# Designing a nanobody against an antibiotic biosynthesis monooxygenase

The target was an antibiotic biosynthesis monooxygenase from an Alphaproteobacteria bacterium.

Target sequence: MGGEPMLIVTGEIEIDPAAAEALRAAALPMMEATAREPGCRFYRFYQDVGRPGVFRVYEEWESQADLDAHMTTPHMAEWRRALGEIGVRRRQVRILSGATVREL

Starting nanobody, numbered sequentially along the chain: QVQLQESGGGLVQAGGSLRLSCAASGSNVRIIYAGWYRQAPGKQRELLASITDRGYTYYADSVKDRFTISRDNAKNTVYLQINSLKPEDTAVYYCNSDIISRGGYIDNYWGQGTQVTVSS

In silico complex, binder last:
């Protein structure tokens, strides 16, 4: 069981700082729904301490198939709609593959 | 600069069909996800269908018997075939895509929309 390399998805989303509450309101149900998906090991948004309009997503997925399924979920569709209303100034997100996990 | 352009909308009689296209332009870019949404006046955008570059698809229950999403990765284009159109399908149709570019960065884009009008 285990041993397959996980995928890490992480990056920044920048919005108008005045819209931060709207982003938080959209992100909370998004995180809750995503946490229930098969193969989601970790999914969180974090606000940059020095840049209140900048948020970082950090995600861990068991497989590419799990990430593919995630991309087409209804809560992802709502997230994409909500970001369209909020307005994203900049988004830089990457998928990192080939990572393995060791316990310390 | 990356741009998404929808096309293929128009006026059609009920029962008719249209093929919508969503094309990405830019140097060294590839669509890895595309979703087709529609928005009627006064309503929120709703997801109809989506596809990944690996072929994973989703269809909303309201359209899954009538709409088909497909992709041509070589042309960086995603298509939505919309058949058996009804007056209630009248809306602006938007493409939303995740596009990977140089350095492995992924960003998300909305097109400007294409109008579909279905007359009775």
């Amino acid at each position: 069981m285990g041993g397959e390399p996980m995928l890490i998805v992480t990056g920044e989303i920048e919005i108008d700082p005045a819209a931060a509450e709207a982003l938080r309101a959209a992100a909370l149900p998004m995180m809750e729904a995503t946490a229930r998906e098969p193969g989601c090991r970790f999914y969180r948004f974090y606000q940059d301490v020095g840049r209140p309009g900048v948020f970082r997503v950090y995600e861990e997925w068991e497989s590419q198939a799990d990430l593919d399924a995630h991309m087409t979920t209804p809560h992802m569709a709502e997230w994409r709609r909500a970001l369209g209303e909020i307005g994203v100034r900049r988004r830089q997100v990457r998928i990192l593959s080939g990572a393995t996990v060791r316990e310390l | 600069q990356v741009q998404l352009q929808e096309s293929g909308g128009g006026l059609v009689q009920a029962g008719g069909s249209l093929r919508l296209s969503c094309a990405a332009s830019g140097s060294n870019v590839r669509i890895i996800y595309a979703g087709w949404y529609r928005q009627a006046p006064g309503k929120q955008r709703e997801l109809l269908a989506s596809i990944t570059d690996r072929g994973y698809t989703y269809y909303a229950d309201s359209v899954k018997d009538r709409f088909t999403i497909s992709r041509d990765n070589a042309k960086n284009t995603v298509y939505l075939q919309i058949n058996s159109l009804k007056p209630e399908d009248t809306a602006v149709y938007y493409c939303n895509s995740d596009i990977i570019s140089r350095g492995g960065y992924i960003d998300n884009y909305w097109g400007q929309g294409t109008q579909v009008t279905v007359s009775s």

All structures and binding effects described here were predicted by computation, and none was measured.

## The loops facing the target's helices

The first variant changed the starting design, the initial reference, by Tyr33 to Lys, Tyr56 to Thr and Asn108 to Asp. Tyr33 in CDR1 had packed against the target's Met71, Thr72 and Arg80, Tyr56 in CDR2 against Asp68 and Ala69, and Asn108 in CDR3 had grazed Arg80 and Arg91. The variant was far inferior by the score. No reliable pose emerged, and the three effects could not be separated.

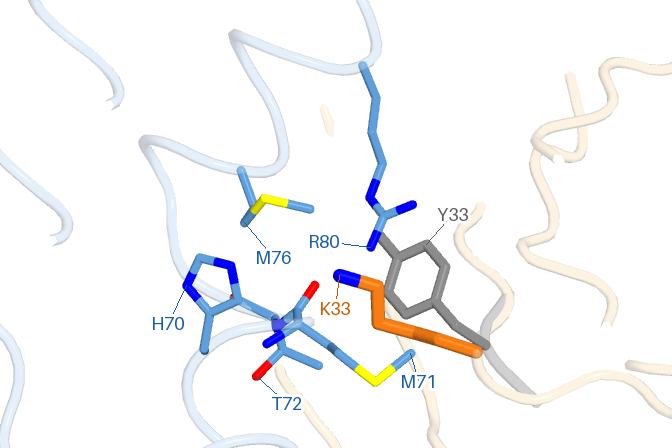
Tyr33 to Lys laid onto the earlier pose near Met71, Thr72 and Arg80, with the old side chain gray, the new one orange and target residues blue. Here and below, any dashes link polar atoms that lie close in one sampled model; the discussion ignores those that don't recur across predictions.

Asp98 to Thr altered a CDR3 residue that formed a salt bridge with the target's Arg80. It underperformed badly in silico, leaving the placement uncertain. Neutral threonine cannot form that ion pair, which suggested that the charge mattered.

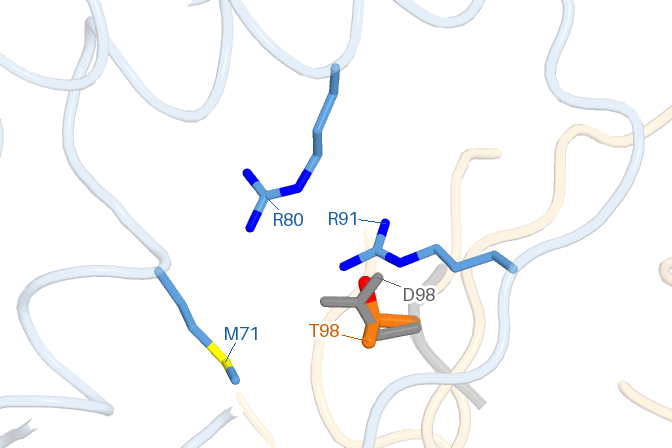
Asp98 to Thr beside the target's Met71, Arg80 and Arg91.

Next came Tyr33 to Gln, Tyr56 to Ala and Ile106 to Val. Besides the tyrosines on the helices, this involved a CDR3 residue that paired backbones with the target's Val93 and rested on Ile95. The set was computed to be strongly unfavorable, with no dependable pose. Lost aromatic packing was a plausible but untested cause.

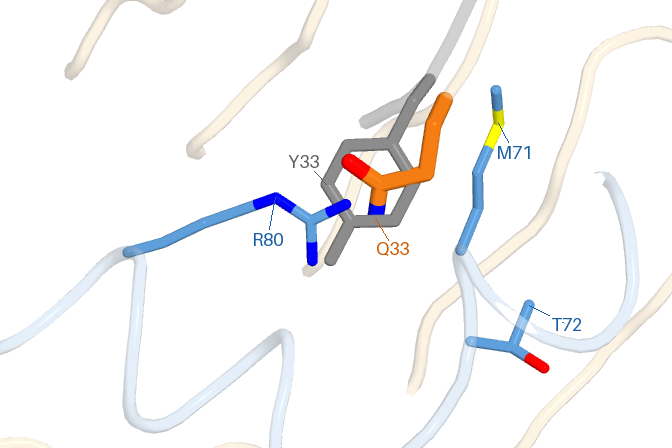
Tyr33 to Gln near the target's Met71, Thr72 and Arg80.

Tyr33 to Asp changed only the ring lying against Met71, Thr72 and Arg80. This variant was far inferior by the score and could not be placed confidently. Although aspartate might pair with arginine, the site probably needed nonpolar bulk more than another charge.

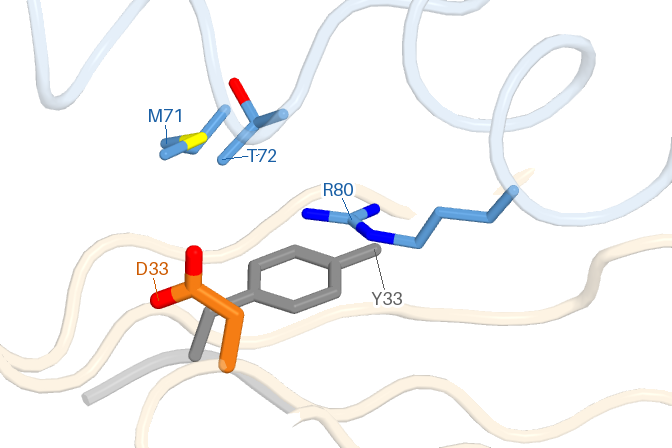
Tyr33 to Asp near the target's Met71, Thr72 and Arg80.

## CDR3 along the target's strand

Tyr105 to Asp, Ile106 to Glu and Asn108 to Tyr were made together. Tyr105 had lain against the target's Gln92 and Arg94, Ile106 against Val93 and Ile95, and Asn108 at the fringe of Arg80 and Arg91. The variant underperformed heavily in silico and had no trustworthy pose. Replacing packing side chains with acids may have cost more than nearby arginines could repay.

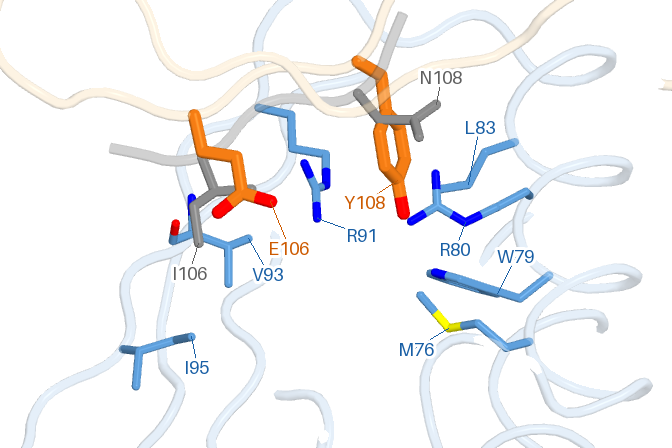
Asn108 to Tyr and Ile106 to Glu among the target's Arg80, Arg91, Val93 and Ile95.

## CDR2 around the target's Thr72

Another variant combined Ser50 to Met, Tyr56 to Trp and Tyr58 to Thr. Ser50 had just brushed the target's Thr72, Tyr56 had covered Asp68 and Ala69, and Tyr58 had lightly touched Thr72 and Pro74. The combination was computed to be highly unfavorable. With no reliable pose, the contacts offered no explanation.

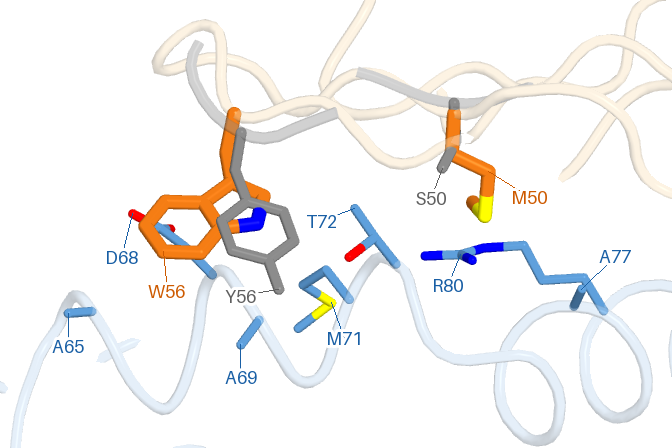
Tyr56 to Trp and Ser50 to Met near the target's Asp68, Ala69, Met71 and Thr72.

Ser50 to His, made alone, enlarged that small residue beside Thr72. By the score it was far inferior, and its placement was uncertain. Serine contributed little direct contact, so the likely problem was lack of room for a ring.

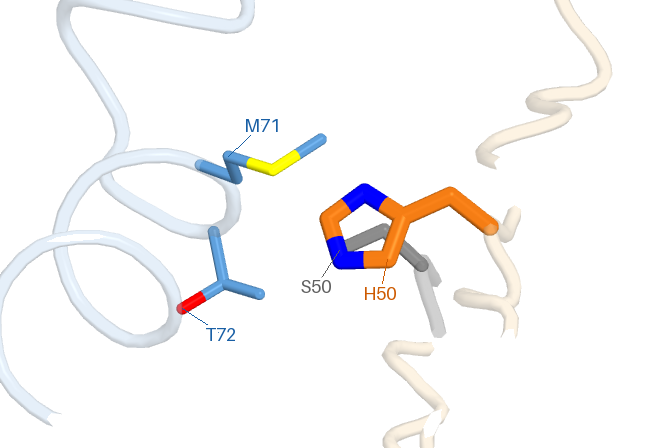
Ser50 to His beside the target's Met71 and Thr72.

Ser50 to Lys was then joined by Tyr56 to His and Asp107 to Leu, involving the residues near Thr72, on Asp68 and Ala69, and against Arg91, respectively. This variant greatly underperformed in silico, without a credible pose. It fitted the idea of crowding at position 50, though the other substitutions could have contributed.

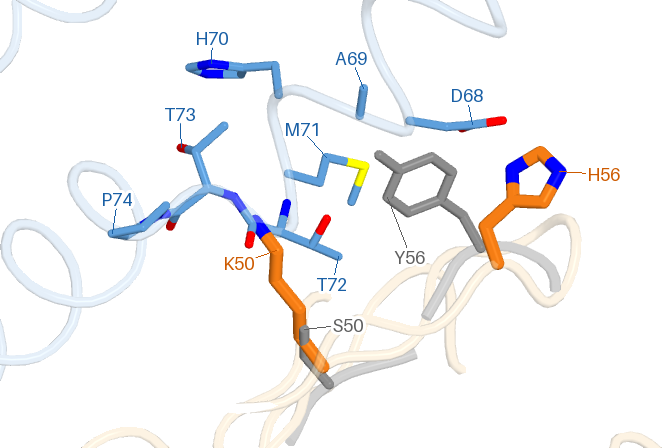
Ser50 to Lys and Tyr56 to His laid onto the earlier pose near the target's Asp68, Ala69 and Thr72.

## Between the helices and the strand

Tyr33 to Ile put a branched aliphatic side chain in place of the ring on Met71, Thr72 and Arg80. It was far superior by the score and became the reference. Ile33 packed against Arg80, and contacts changed elsewhere. The binder's Tyr58 settled on Thr72, Gly103 made a backbone hydrogen bond to Gln92, and Tyr105 reached Arg90. Meanwhile, its Ile32 left Met71, Gln44 left Arg81, and Tyr37 lost a hydrogen bond to the Ala77 backbone. A smaller residue that remained hydrophobic may have let the nanobody seat differently.

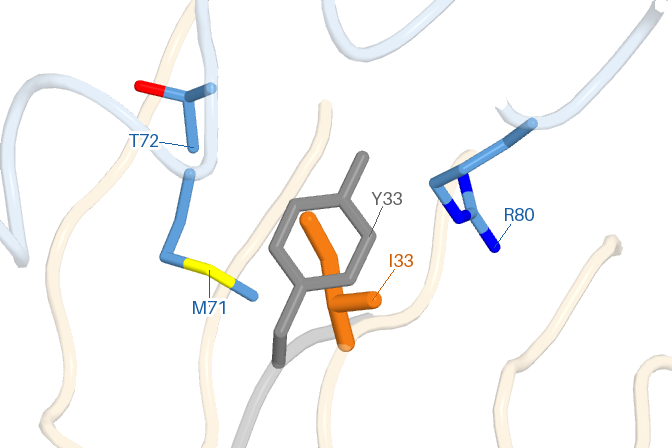
Tyr33 to Ile near the target's Met71, Thr72 and Arg80.

Asp107 to Tyr replaced a CDR3 residue that now had no persistent target contact. The variant was about level by the score and was not kept. Tyr107 hydrogen-bonded to the backbone of the target's Arg89, but that brought no clear predicted benefit.

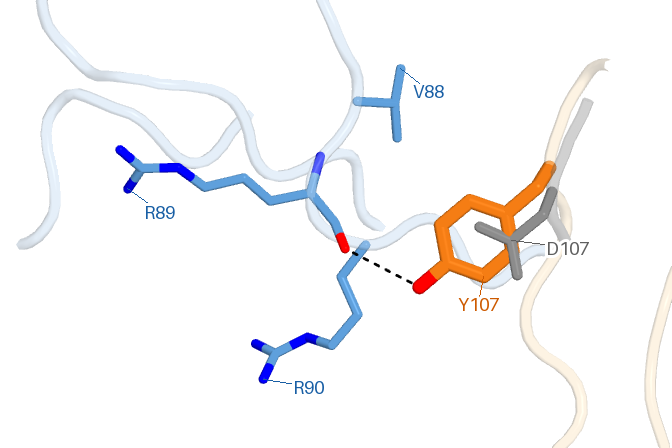
Asp107 to Tyr beside the target's Val88, Arg89 and Arg90.

## CDR2 on the helical surface

Tyr56 to Ile exchanged the ring that now spanned the target's Asp68, Ala69 and Thr72. The substitution was computed to be very unfavorable and gave no secure pose. Hydrophobicity alone was apparently insufficient, perhaps because a branched chain could not cover the helix as a flat ring did.

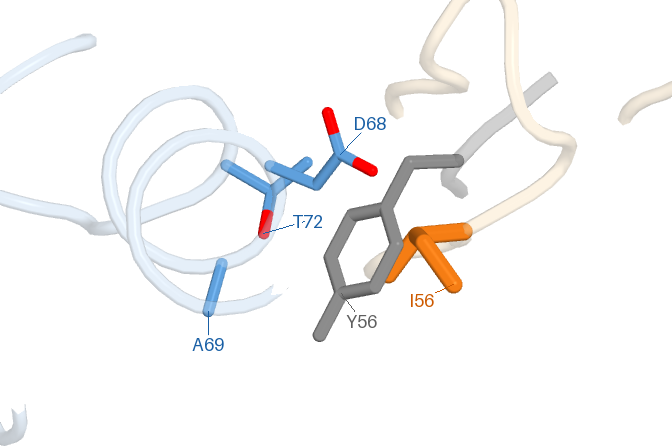
Tyr56 to Ile near the target's Asp68, Ala69 and Thr72.

Tyr58 to Arg changed a residue resting on Thr72. It outperformed the reference in silico and was carried forward with Ile33. Arg58 hydrogen-bonded to the backbones of Ala69 and Thr72 and to the Thr72 side chain, while packing on Thr72 and Thr73. Its long reach and guanidinium donors probably suited the oxygens exposed where the helix ended.

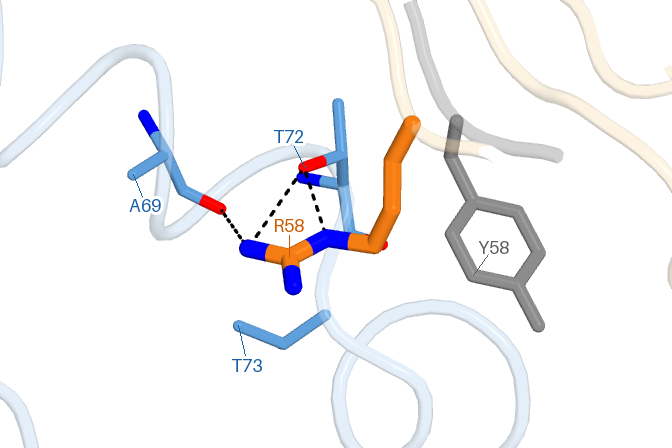
Tyr58 to Arg beside the target's Ala69, Thr72 and Thr73.

## The target's Arg80 and Arg91

Asp98 to Glu lengthened the acid that by now formed salt bridges with both Arg80 and Arg91. The variant was inferior by the score. Glu98 kept those bridges and added packing on Arg80, so the contacts did not explain the decline. The longer, more flexible side chain may have fitted less comfortably.

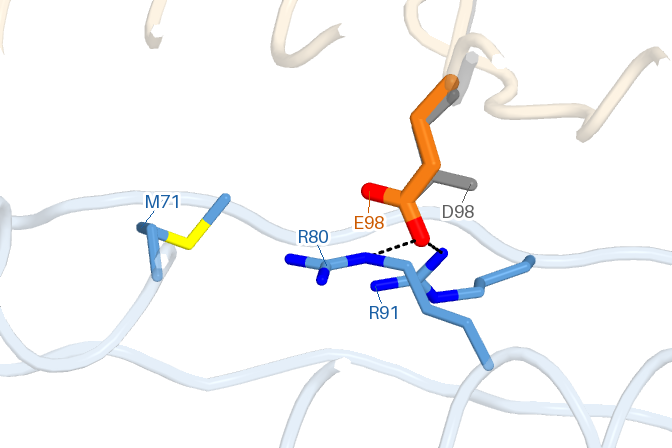
Asp98 to Glu near the target's Met71, Arg80 and Arg91.

Tyr56 to Trp, Asp98 to Gln and Tyr105 to Asn together altered the ring on Asp68, Ala69 and Thr72, the acid bridging the arginines, and the ring on Arg90 and Gln92. The variant underperformed severely in silico, with no convincing pose. Losing the charge might have been enough, but it was not isolated here.

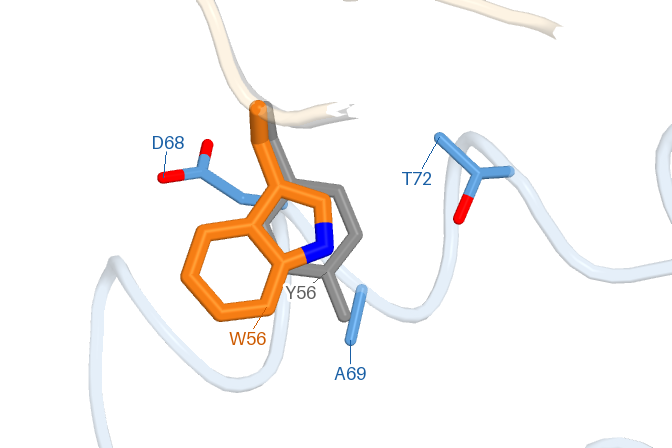
Tyr56 to Trp laid onto the earlier pose near the target's Asp68, Ala69 and Thr72.

Asp98 to Tyr put an aromatic ring in place of the partner of Arg80 and Arg91. This was computed to be strongly unfavorable, and the placement was unreliable. Considered with threonine and glutamate, it implied that this position wanted a short, negatively charged side chain.

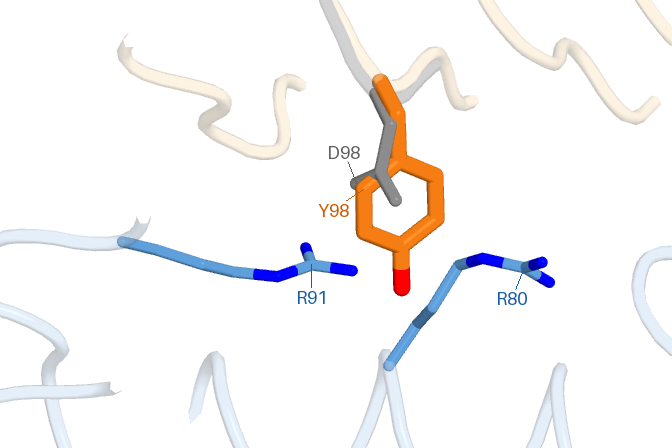
Asp98 to Tyr laid onto the earlier pose beside the target's Arg80 and Arg91.

## Packing across the CDRs

Tyr56 to Phe removed only the hydroxyl from the ring on Asp68, Ala69 and Thr72. It performed about equally in silico, and the reference stood. Phe56 preserved the same contacts, suggesting that the ring did the work.

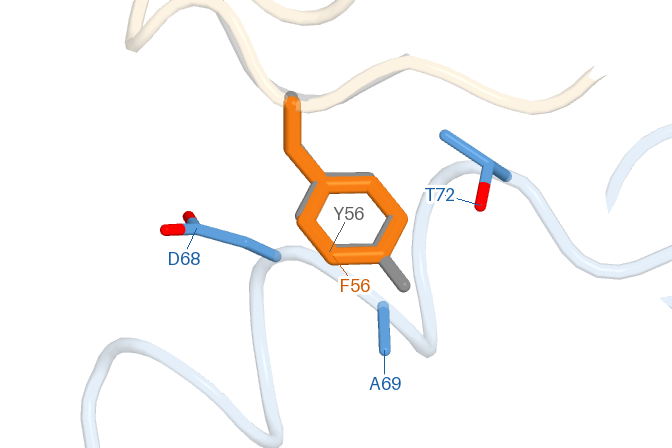
Tyr56 to Phe near the target's Asp68, Ala69 and Thr72.

Ile33 to Tyr, Thr52 to Ile and Asp107 to Tyr spanned all three CDRs. In the reference, Ile33 packed on Met71, Thr72 and Arg80, Thr52 skimmed Asp68, Met71 and Thr72, and Asp107 had no lasting contact. The variant was superior by the score and became the reference, with all three substitutions added to Arg58.

The restored Tyr33 lay on Thr72 and Arg80, while Ile52 packed against Asp68 and Met71. Tyr107 hydrogen-bonded to the Arg89 backbone and rested on Arg89 and Arg90. Ile52 may have taken over the nonpolar contact with Met71, but no single substitution could be credited, and Tyr107 alone had been neutral in an earlier background.

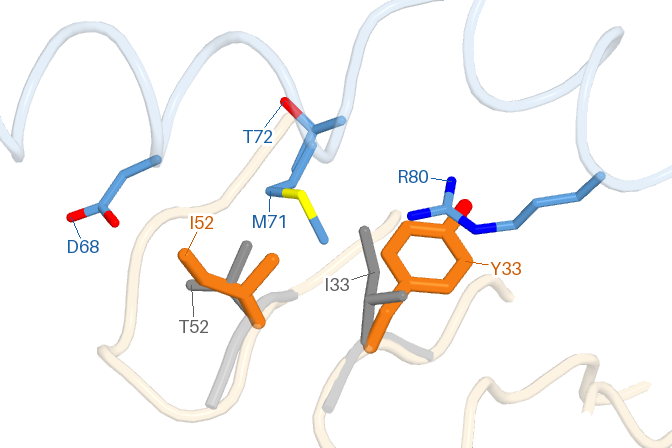
Ile33 to Tyr and Thr52 to Ile near the target's Asp68, Met71, Thr72 and Arg80.

Tyr56 to Phe was tried on this reference, where the ring still covered Asp68, Ala69 and Thr72. It was computed to be roughly neutral and was not adopted. The contacts held, so the hydroxyl again seemed dispensable.

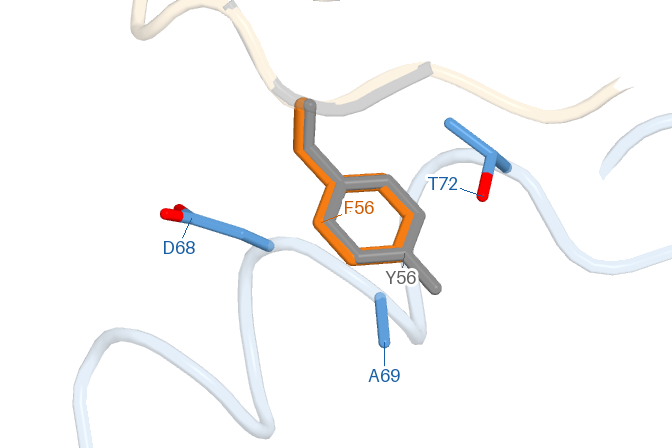
Tyr56 to Phe against the target's Asp68, Ala69 and Thr72.

Tyr56 to Phe was also combined with Asn96 to Arg and Gly104 to Leu in CDR3. Tyr56 lay on the same helical patch, Asn96 grazed the target's Arg80, and Gly104 lightly touched Arg91, Gln92 and Val93. The variant was far inferior by the score and was set aside.

Phe56 kept its contacts, Arg96 packed on Arg80, and Leu104 found no stable partner. The pose shifted, separating Asp98 from Arg91, Gly103 from Gln92 and Tyr105 from Arg90. Instead, Tyr105 met Arg91, and Tyr107 met Leu83 and Val88. Since Phe56 alone was neutral, the CDR3 substitutions were the likelier cause, through positive charge near the arginines, lost glycine flexibility, or both.

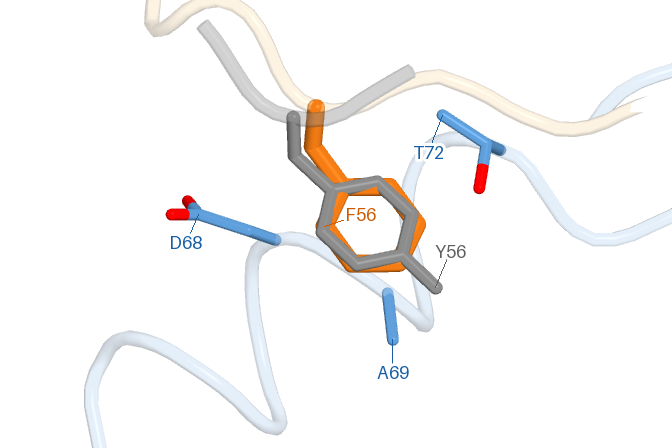
Tyr56 to Phe beside the target's Asp68, Ala69 and Thr72.

## What the target wants from a binder

The best design differed from the start by Thr52 to Ile, Tyr58 to Arg and Asp107 to Tyr. It was far superior to the start by the score, and its interface was predicted with confidence.

Final sequence: QVQLQESGGGLVQAGGSLRLSCAASGSNVRIIYAGWYRQAPGKQRELLASIIDRGYTRYADSVKDRFTISRDNAKNTVYLQINSLKPEDTAVYYCNSDIISRGGYIYNYWGQGTQVTVSS

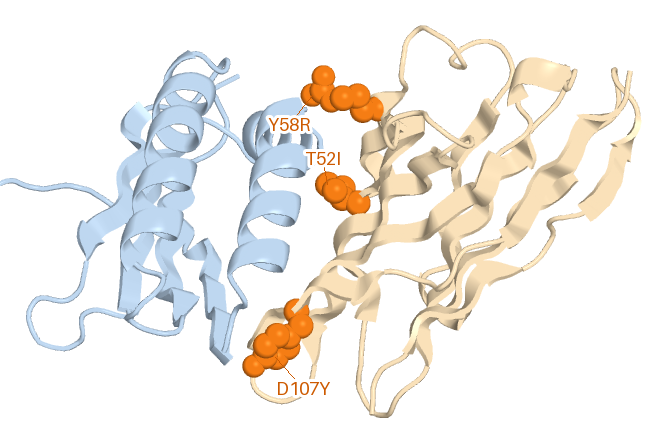
The whole final complex, with the target pale blue, the binder pale orange and side chains that differ from the start as orange spheres.

On the target's helices, the predictions favored a tyrosine or phenylalanine at binder position 56, arginine at 58 to hydrogen-bond around Thr72, and nonpolar bulk at 33, either isoleucine or, in the final combination, tyrosine. Ile52 on Met71 and Arg54 in a salt bridge with Asp68 completed that patch, though neither was tested alone.

Toward the strand, the predictions favored a short acid, Asp98, bridging the target's Arg80 and Arg91. The binder's Gly103 and Ile106 supplied backbone hydrogen bonds to Gln92 and Arg91, while Tyr105 and Tyr107 covered the stretch from Arg89 to Gln92.

The predictions argued against neutralizing or lengthening Asp98, placing small polar or charged residues at 33, removing the ring at 56, or enlarging Ser50. On evidence from combined substitutions only, they also discouraged acids at 105 and 106, and arginine at 96 together with leucine at 104.